# A minibinder against a Brachionus cystatin

The target, a cystatin domain-containing protein from Brachionus: MMTCGGLGQAQPVNEDIHDLVKQVKSQLATHAPGHENQDLEPISFRSQIVNGVNYFIKCKSGDQHVHLKVHKPLPHTQEGPTLTGVQTGKSDQDEVAFF

The starting design, a 78-residue minibinder: EFTVEGAYTRKGDESILTVAMQRSDGRLVFYYLLKRRVRGGRVVYEVYGTPPRREYPREYRRFRRVVRREVRRFLRRQ

The two are predicted to dock like this:
Amino acid sequence: MMTCGGLGQAQPVNEDIHDLVKQVKSQLATHAPGHENQDLEPISFRSQIVNGVNYFIKCKSGDQHVHLKVHKPLPHTQEGPTLTGVQTGKSDQDEVAFF
Amino acid sequence: EFTVEGAYTRKGDESILTVAMQRSDGRLVFYYLLKRRVRGGRVVYEVYGTPPRREYPREYRRFRRVVRREVRRFLRRQ
């Protein structure tokens, strides 16, 4: 049985979120082919405490929006973030939610 | 402005407690991880976390209270 922290409220992005998106951008090739070649503009995010932090990030990608799920391990692991899920075909009116 | 939460995960012989405090902008300020593994019939514990610091002393005290509570719960689950 797994118990996770609650999903935080939506927040405007900051420099840390921009860095996360940059670090996982190439991983989009397997989740949402084509979007790895777009300029991604992070807009907002929500977070969840697990073993590490899950970030659910709303991004503009060309004329579409995509939602990224990024897992960042805790600092002591010295491991980078991983793209664990992507939702495509989102609109500007859609807010990130758990997935 | 600061939230603190605990999360519990179990994967095979490994149980992990994570407690983390985030600022309202999402930045991770403090964390504590307690990992329990069973190895060859023996229980092994590992602890990781933010090194001792003097930043945000009130928030750190709140964080430590939550860690203490969550560690107690974690150990009882075993």

The site centred on three parts of the target: the N-terminal segment from M1 to G6, a largely hydrophobic hairpin carrying I49, V50, N51 and V53, and the patch formed by L74, P75 and H76. The binder's first strand ran along the N-terminal segment, its second crossed the hairpin, and its third and fourth met the patch. The loop after its second strand reached toward target N14 and D16.

All the structures and changes in binding described here were computed, not measured.

## The rim of the sheet and the loop

Trial 1 combined G6->R, I16->M and Y48->E, and in the model these swaps left the binder far worse at binding the target. Binder I16 had rested against target N51, and binder Y48 against target H76. The variant could not be placed reliably, so I could not tell whether the lost ring, the new charges or the methionine mattered most.

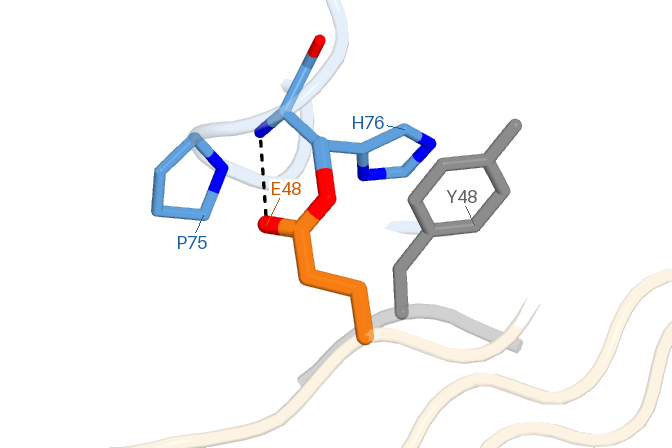
Binder Y48->E near target P75 and H76, with the old side chain gray, the new one orange and target residues blue. These views use one predicted model apiece and draw its polar contacts as dashes; the text follows the consensus of the predictions, so the two can differ.

Trial 2 introduced R27->Q, L28->P and Y48->F, and the predicted affinity was severely compromised. Binder R27 had formed a salt bridge with target D16, and binder L28 had leaned on target P75. No dependable complex emerged. Glutamine cannot supply the charge and proline restricts the backbone, so either could have unsettled the loop.

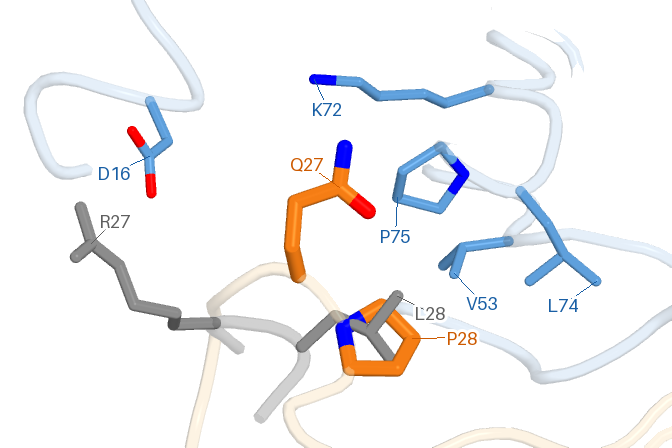
Binder R27->Q and L28->P with target D16, V53, L74 and P75.

For trial 3, with E5->K, A7->E and D25->I, the calculation gave much weaker binding. Binder E5 and D25 had hydrogen-bonded to target G6 and N14, while binder A7 nestled among target C4, I49 and V50. A carboxylate would probably suit that small, nonpolar space badly, though there was no trustworthy structure to check.

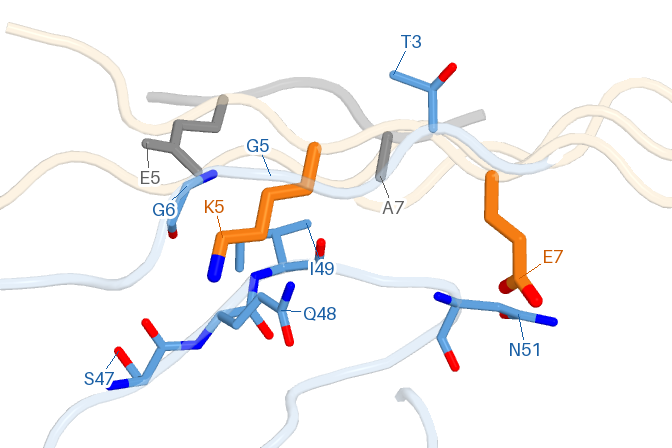
Binder A7->E and E5->K, laid onto the earlier pose, near target G5, G6 and I49.

In trial 4, A20->E, G26->A and L28->F appeared to leave the modelled binder far worse at binding. Binder A20 had sat against target I49, G26 had grazed target Q11, F45 and Y55, and L28 had met target P75. The new arrangement was uncertain. Every swap added bulk, and I suspected the charge beside the hydrophobic hairpin as well.

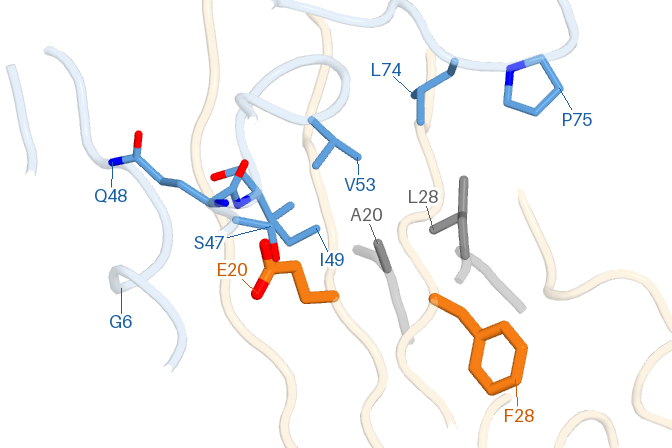
Binder A20->E and L28->F, laid onto the earlier pose, near target I49, V53 and P75.

## Along the target's N-terminal segment

Trial 5 put E5->Q and G6->A into the starting design, and the predicted affinity improved. Binder Q5 kept the glutamate's contact with target G5 and its hydrogen bond to the backbone of target G6, and also reached target I49. Binder A6, like the glycine, only brushed target G5, and binder L33 lost contact with target H76. A neutral amide may sit more comfortably by the hairpin, and alanine suits a strand better than glycine. Both swaps were carried forward as the best design so far.

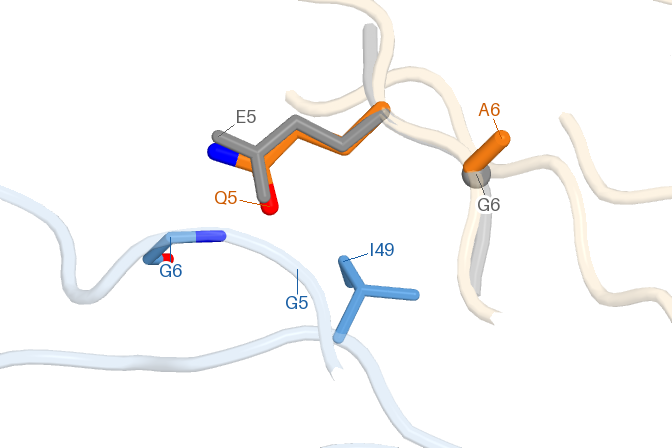
Binder E5->Q and G6->A beside target G5, G6 and I49.

Binding computed for trial 6, with Q5->I, A6->H and Q22->G, was weaker. Binder I5 touched the hairpin but lost the hydrogen bond to target G6, and G22 gave up the glutamine's bond to target S47 and most of its contact with I49. The binder shifted: its H6 paired with the backbone of target T3, its Y8 paired with target M1, and its A7 left the hairpin for target M2. The first strand had apparently slipped in register.

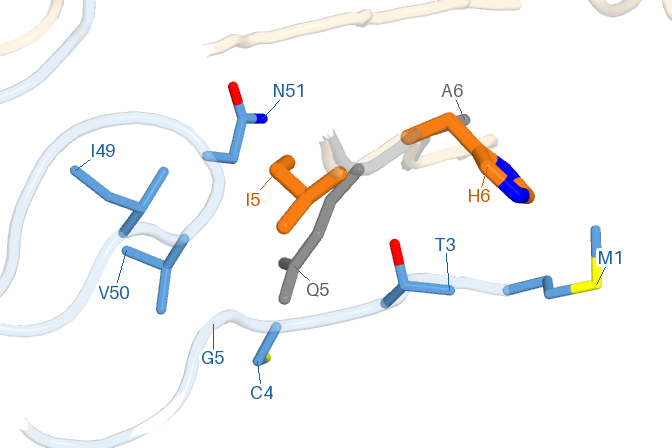
Binder Q5->I and A6->H near target T3, C4, I49 and V50, with the old binder laid onto the new pose.

Trial 7 tried A6->I, I16->T and Y48->H, which in the model made a far poorer binder. Binder I6 still only skimmed target G5, T16 drew back from target N51, and H48 met target H76 as the tyrosine had. Binder Q5 lost target G5, while binder T18 gained target I49. These modest changes did not explain so large a drop.

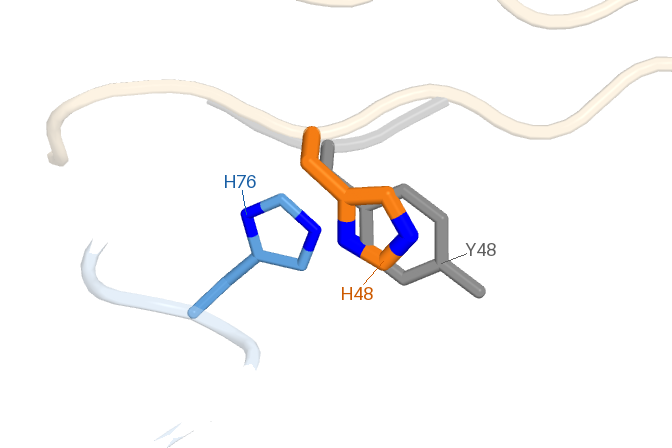
Binder Y48->H beside target H76.

With T9->S and I16->T in trial 8, the predicted affinity was essentially conserved, and the best design so far stayed in place. The shorter binder side chains kept only glancing contact with target M2 and N51, which suggested that close packing there had contributed little.

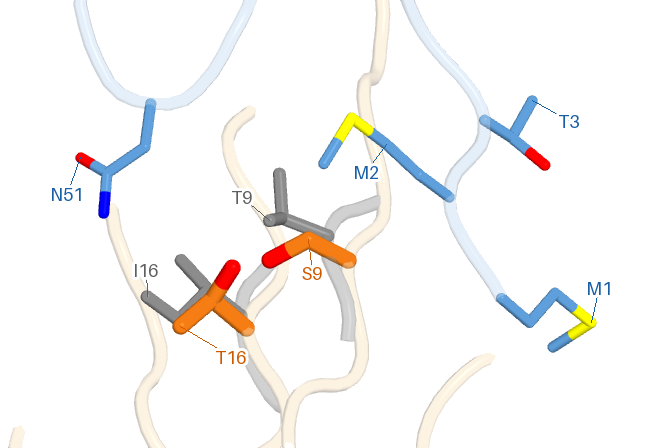
Binder T9->S and I16->T with target M1, M2, T3 and N51.

## The loop and the middle of the sheet

For trial 9, combining I16->T, S24->P and Y48->H, the computed binding was tighter. Binder P24 kept the serine's backbone hydrogen bond to target Q11, H48 stayed against target H76, and T16 eased away from target N51. The contacts offered no clear cause, although proline may have stiffened the loop. Trial 7 had shared two of these swaps, so the contrast pointed to harm from A6->I, help from S24->P, or both. This variant became the best design so far.

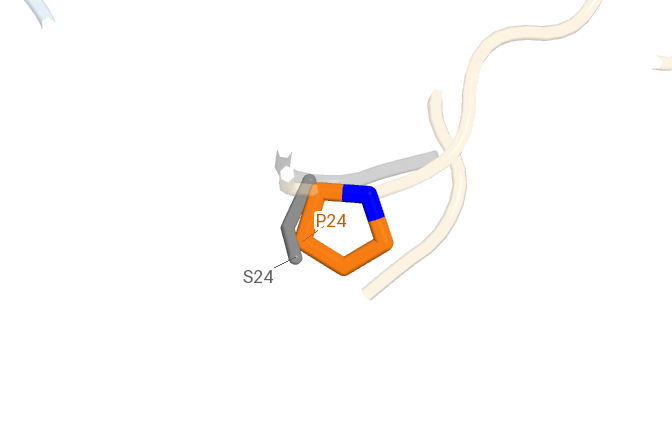
Binder S24->P, with no target residue close enough to be drawn.

In trial 10, T9->E and T18->R left the binder much less able to bind in the model. Binder T9 had touched target M2, and binder T18 had lain against target V50 and hydrogen-bonded to its backbone. No reliable placement was found. Since position 9 had tolerated serine, I leaned toward blaming the long, charged arginine at the hairpin, without excluding the glutamate.

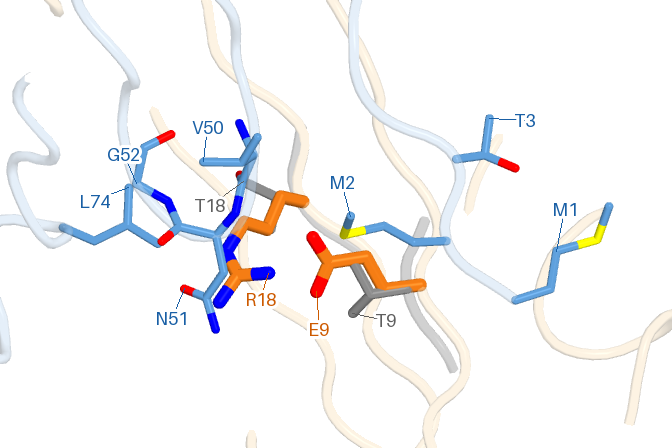
Binder T18->R and T9->E, laid onto the earlier pose, near target M2, V50 and N51.

Trial 11 brought in A6->Y, Y31->W and H48->S, and the expected affinity fell steeply. Binder W31 still covered target L74, P75 and H76, but lost the tyrosine's hydrogen bonds to H76, and binder S48 hardly reached that histidine. Binder Y6 gained a backbone hydrogen bond with target G5, which seemingly could not make up for the looser hold on the patch.

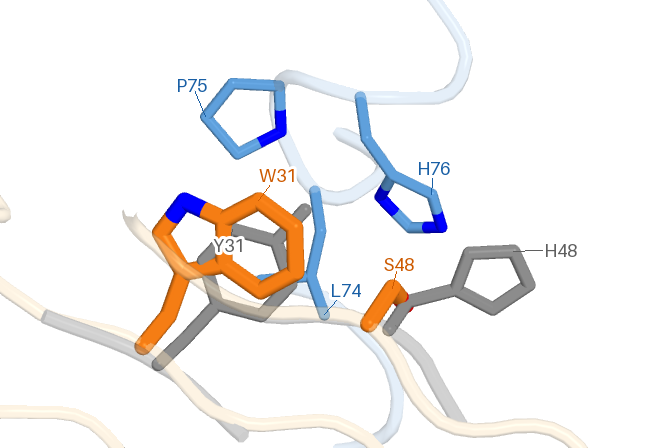
Binder Y31->W and H48->S against target L74, P75 and H76.

The calculation for trial 12, Q22->F with D25->N, gave far weaker binding. Binder N25 preserved the backbone hydrogen bond to target N14, but F22 traded the glutamine's bond to target S47 and contact with I49 for contact with V53. Binder T18 moved from target V50 to I49, and binder Q5 gained a bond to the backbone of target I49. Losing the S47 bond was a plausible cost, as in trial 6.

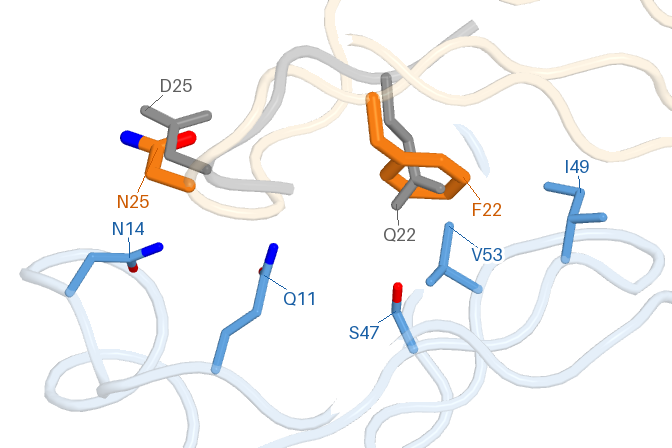
Binder Q22->F and D25->N with target N14, S47, I49 and V53.

Trial 13 paired R10->Q with G26->I, and the modelled binder came out far worse at binding. Binder R10 had paired with target M1 through its backbone, which glutamine could in principle also do. A branched residue replacing the loop glycine near target Q11 and Y55 seemed the likelier trouble, but the complex was too uncertain to say.

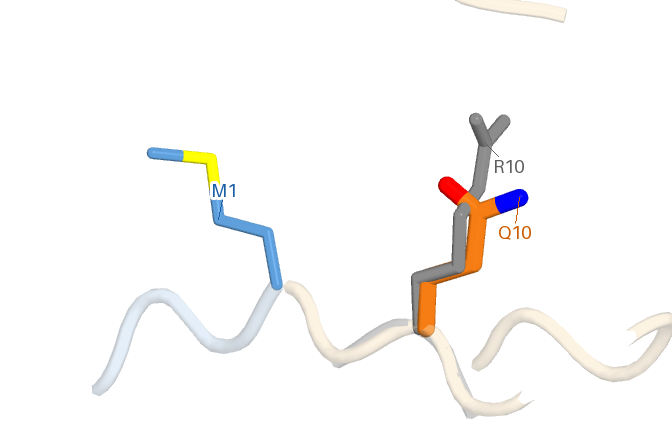
Binder R10->Q, laid onto the earlier pose, beside target M1.

Introduced together in trial 14, Q5->E, G26->D and Y31->R badly compromised the predicted affinity. The binder adopted a different pose, in which none of the new residues held a consistent contact. Gone were the hydrogen bonds from binder Q5 to target G6 and from binder Y31 to target H76. The starting design had docked with glutamate at position 5, so the other swaps more probably drove the move.

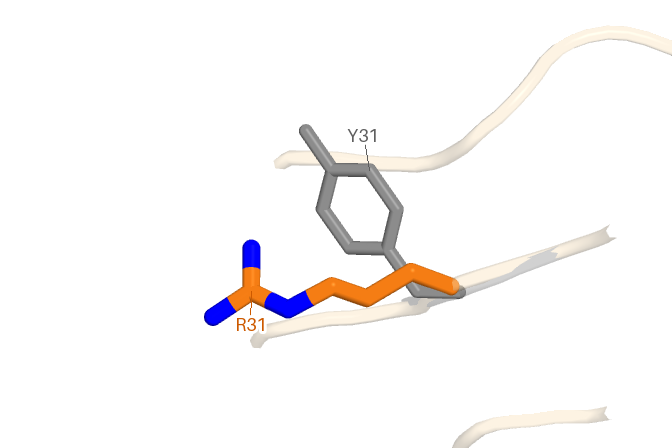
Binder Y31->R, with the old binder laid onto the new pose and no target residue near enough to draw.

## Around the hairpin

For R10->E and L28->I in trial 15, the computed binding was weaker. Binder E10 lost the backbone pairing with target M1, and binder I28 settled on target V53, whereas the leucine had met P75. Branching closer to the backbone can redirect an equally hydrophobic side chain, but either loss could have been responsible.

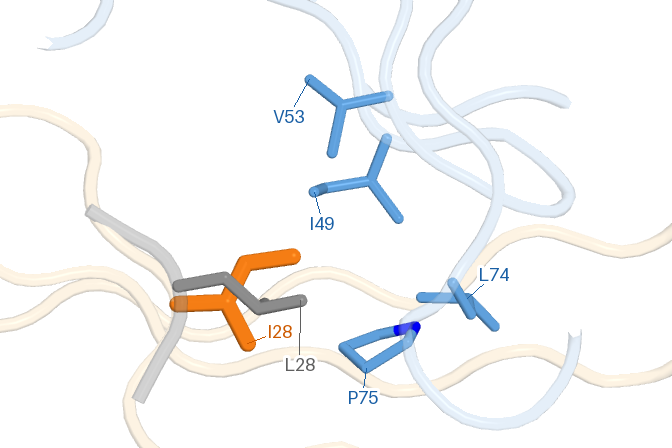
Binder L28->I among target I49, V53, L74 and P75.

In trial 16, Q5->Y, T9->Y and T18->F made the binder far worse at binding in the model. Binder T9 had met target M2, while binder Q5 and T18 had hydrogen-bonded to the target backbone at G6 and V50. The variant had no credible docking, and I inferred that large rings were poor substitutes for those polar side chains.

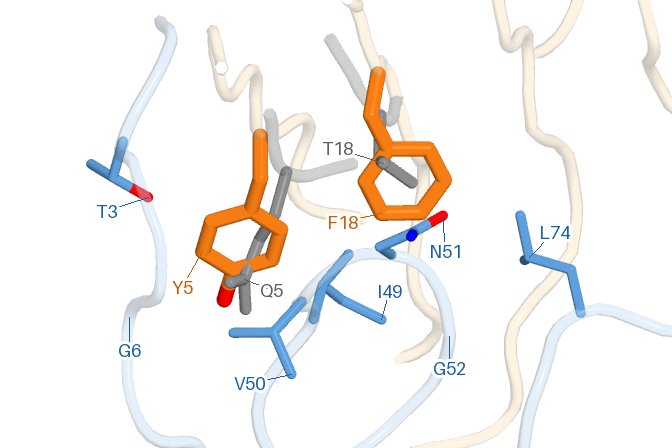
Binder T18->F and Q5->Y near target G6, I49, V50 and N51.

Trial 17 introduced A7->L and L33->I, and the predicted affinity dropped sharply. Binder A7 had fitted against target C4, I49 and V50, and binder L33 against target L74. The new geometry was unresolved, but with leucine and glutamate both appearing in poor variants, position 7 might simply have lacked room.

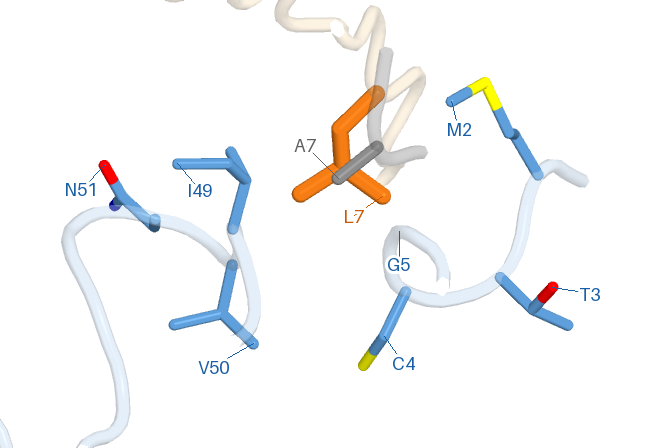
Binder A7->L beside target C4, I49 and V50.

Binding computed for trial 18, with Y8->F, T18->I and L28->I, was much weaker. Binder F8 kept the backbone pairing with target T3. Binder I18 touched target I49, V50 and L74 but had no hydroxyl for the V50 backbone. Binder I28 left target P75 for I49 and V53, and binder A7 lost target V50. The added hydrophobic contact apparently did not repay those losses.

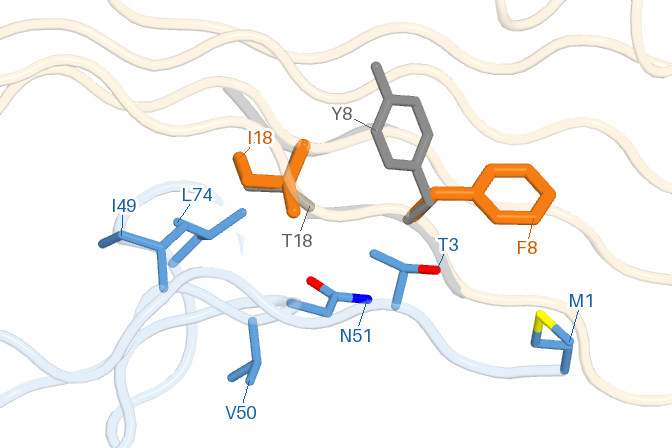
Binder T18->I and Y8->F with target T3, I49, V50 and L74.

In trial 19, Y8->R, L33->A and K35->T appeared to leave the modelled binder better at binding. Binder R8 lost the backbone pairing with target T3, A33 only grazed target L74 and H76, and position 35 made no lasting contact before or after. Binder T9 and T16 now lay against target N51, while binder T18 lost its packing against target V50 but kept the hydrogen bond. The sheet may have settled differently, though the contacts did not really explain the gain. All three swaps were kept.

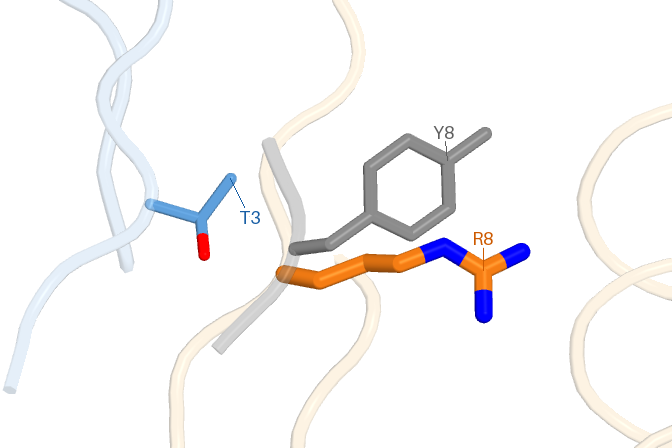
Binder Y8->R beside target T3.

## The whole interface

The design from trial 19 was the best overall, and was predicted to bind far better than the start. It carried E5->Q, G6->A, Y8->R, I16->T, S24->P, L33->A, K35->T and Y48->H.

Its sequence: EFTVQAARTRKGDESTLTVAMQRPDGRLVFYYALTRRVRGGRVVYEVHGTPPRREYPREYRRFRRVVRREVRRFLRRQ

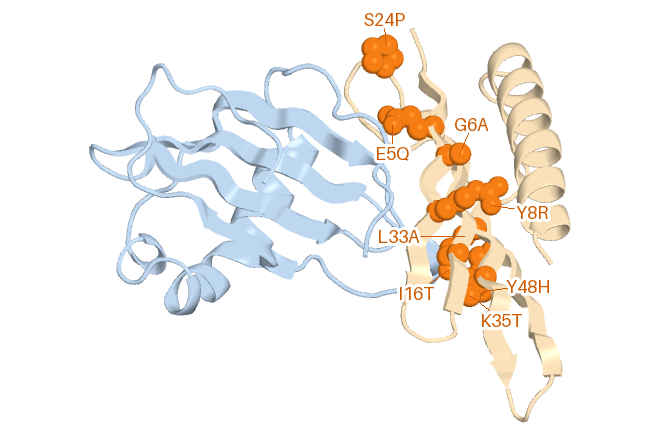
The final complex, with the target pale blue, the binder pale orange and side chains that differ from the start as orange spheres.

The predictions favored small side chains facing the target's hairpin, surrounded by well-placed hydrogen bonds. Binder A7 and A20 lay against target I49, while binder Q5, T18 and Q22 bonded to target G6, V50 and S47, respectively. At the neighbouring patch, binder Y31 supplied both a ring for target L74 and P75 and hydrogen bonds to H76, supported by histidine or tyrosine at binder position 48. In the binder's loop, the favored designs kept glycine at 26, arginine at 27 for target D16 and leucine at 28 for target P75, and accommodated proline at 24. Binder positions 9, 16 and 33 tolerated smaller residues.

The predictions disfavored variants with bulk or charge at binder positions 7, 18 and 20, anything larger than alanine at 6, or replacements for Q22, G26, L28 or Y31. Because the swaps always came in groups, each of these preferences remained an inference. The recurring pattern was that variants trading a hydrogen bond at the hairpin for hydrophobic contact were predicted to bind less well.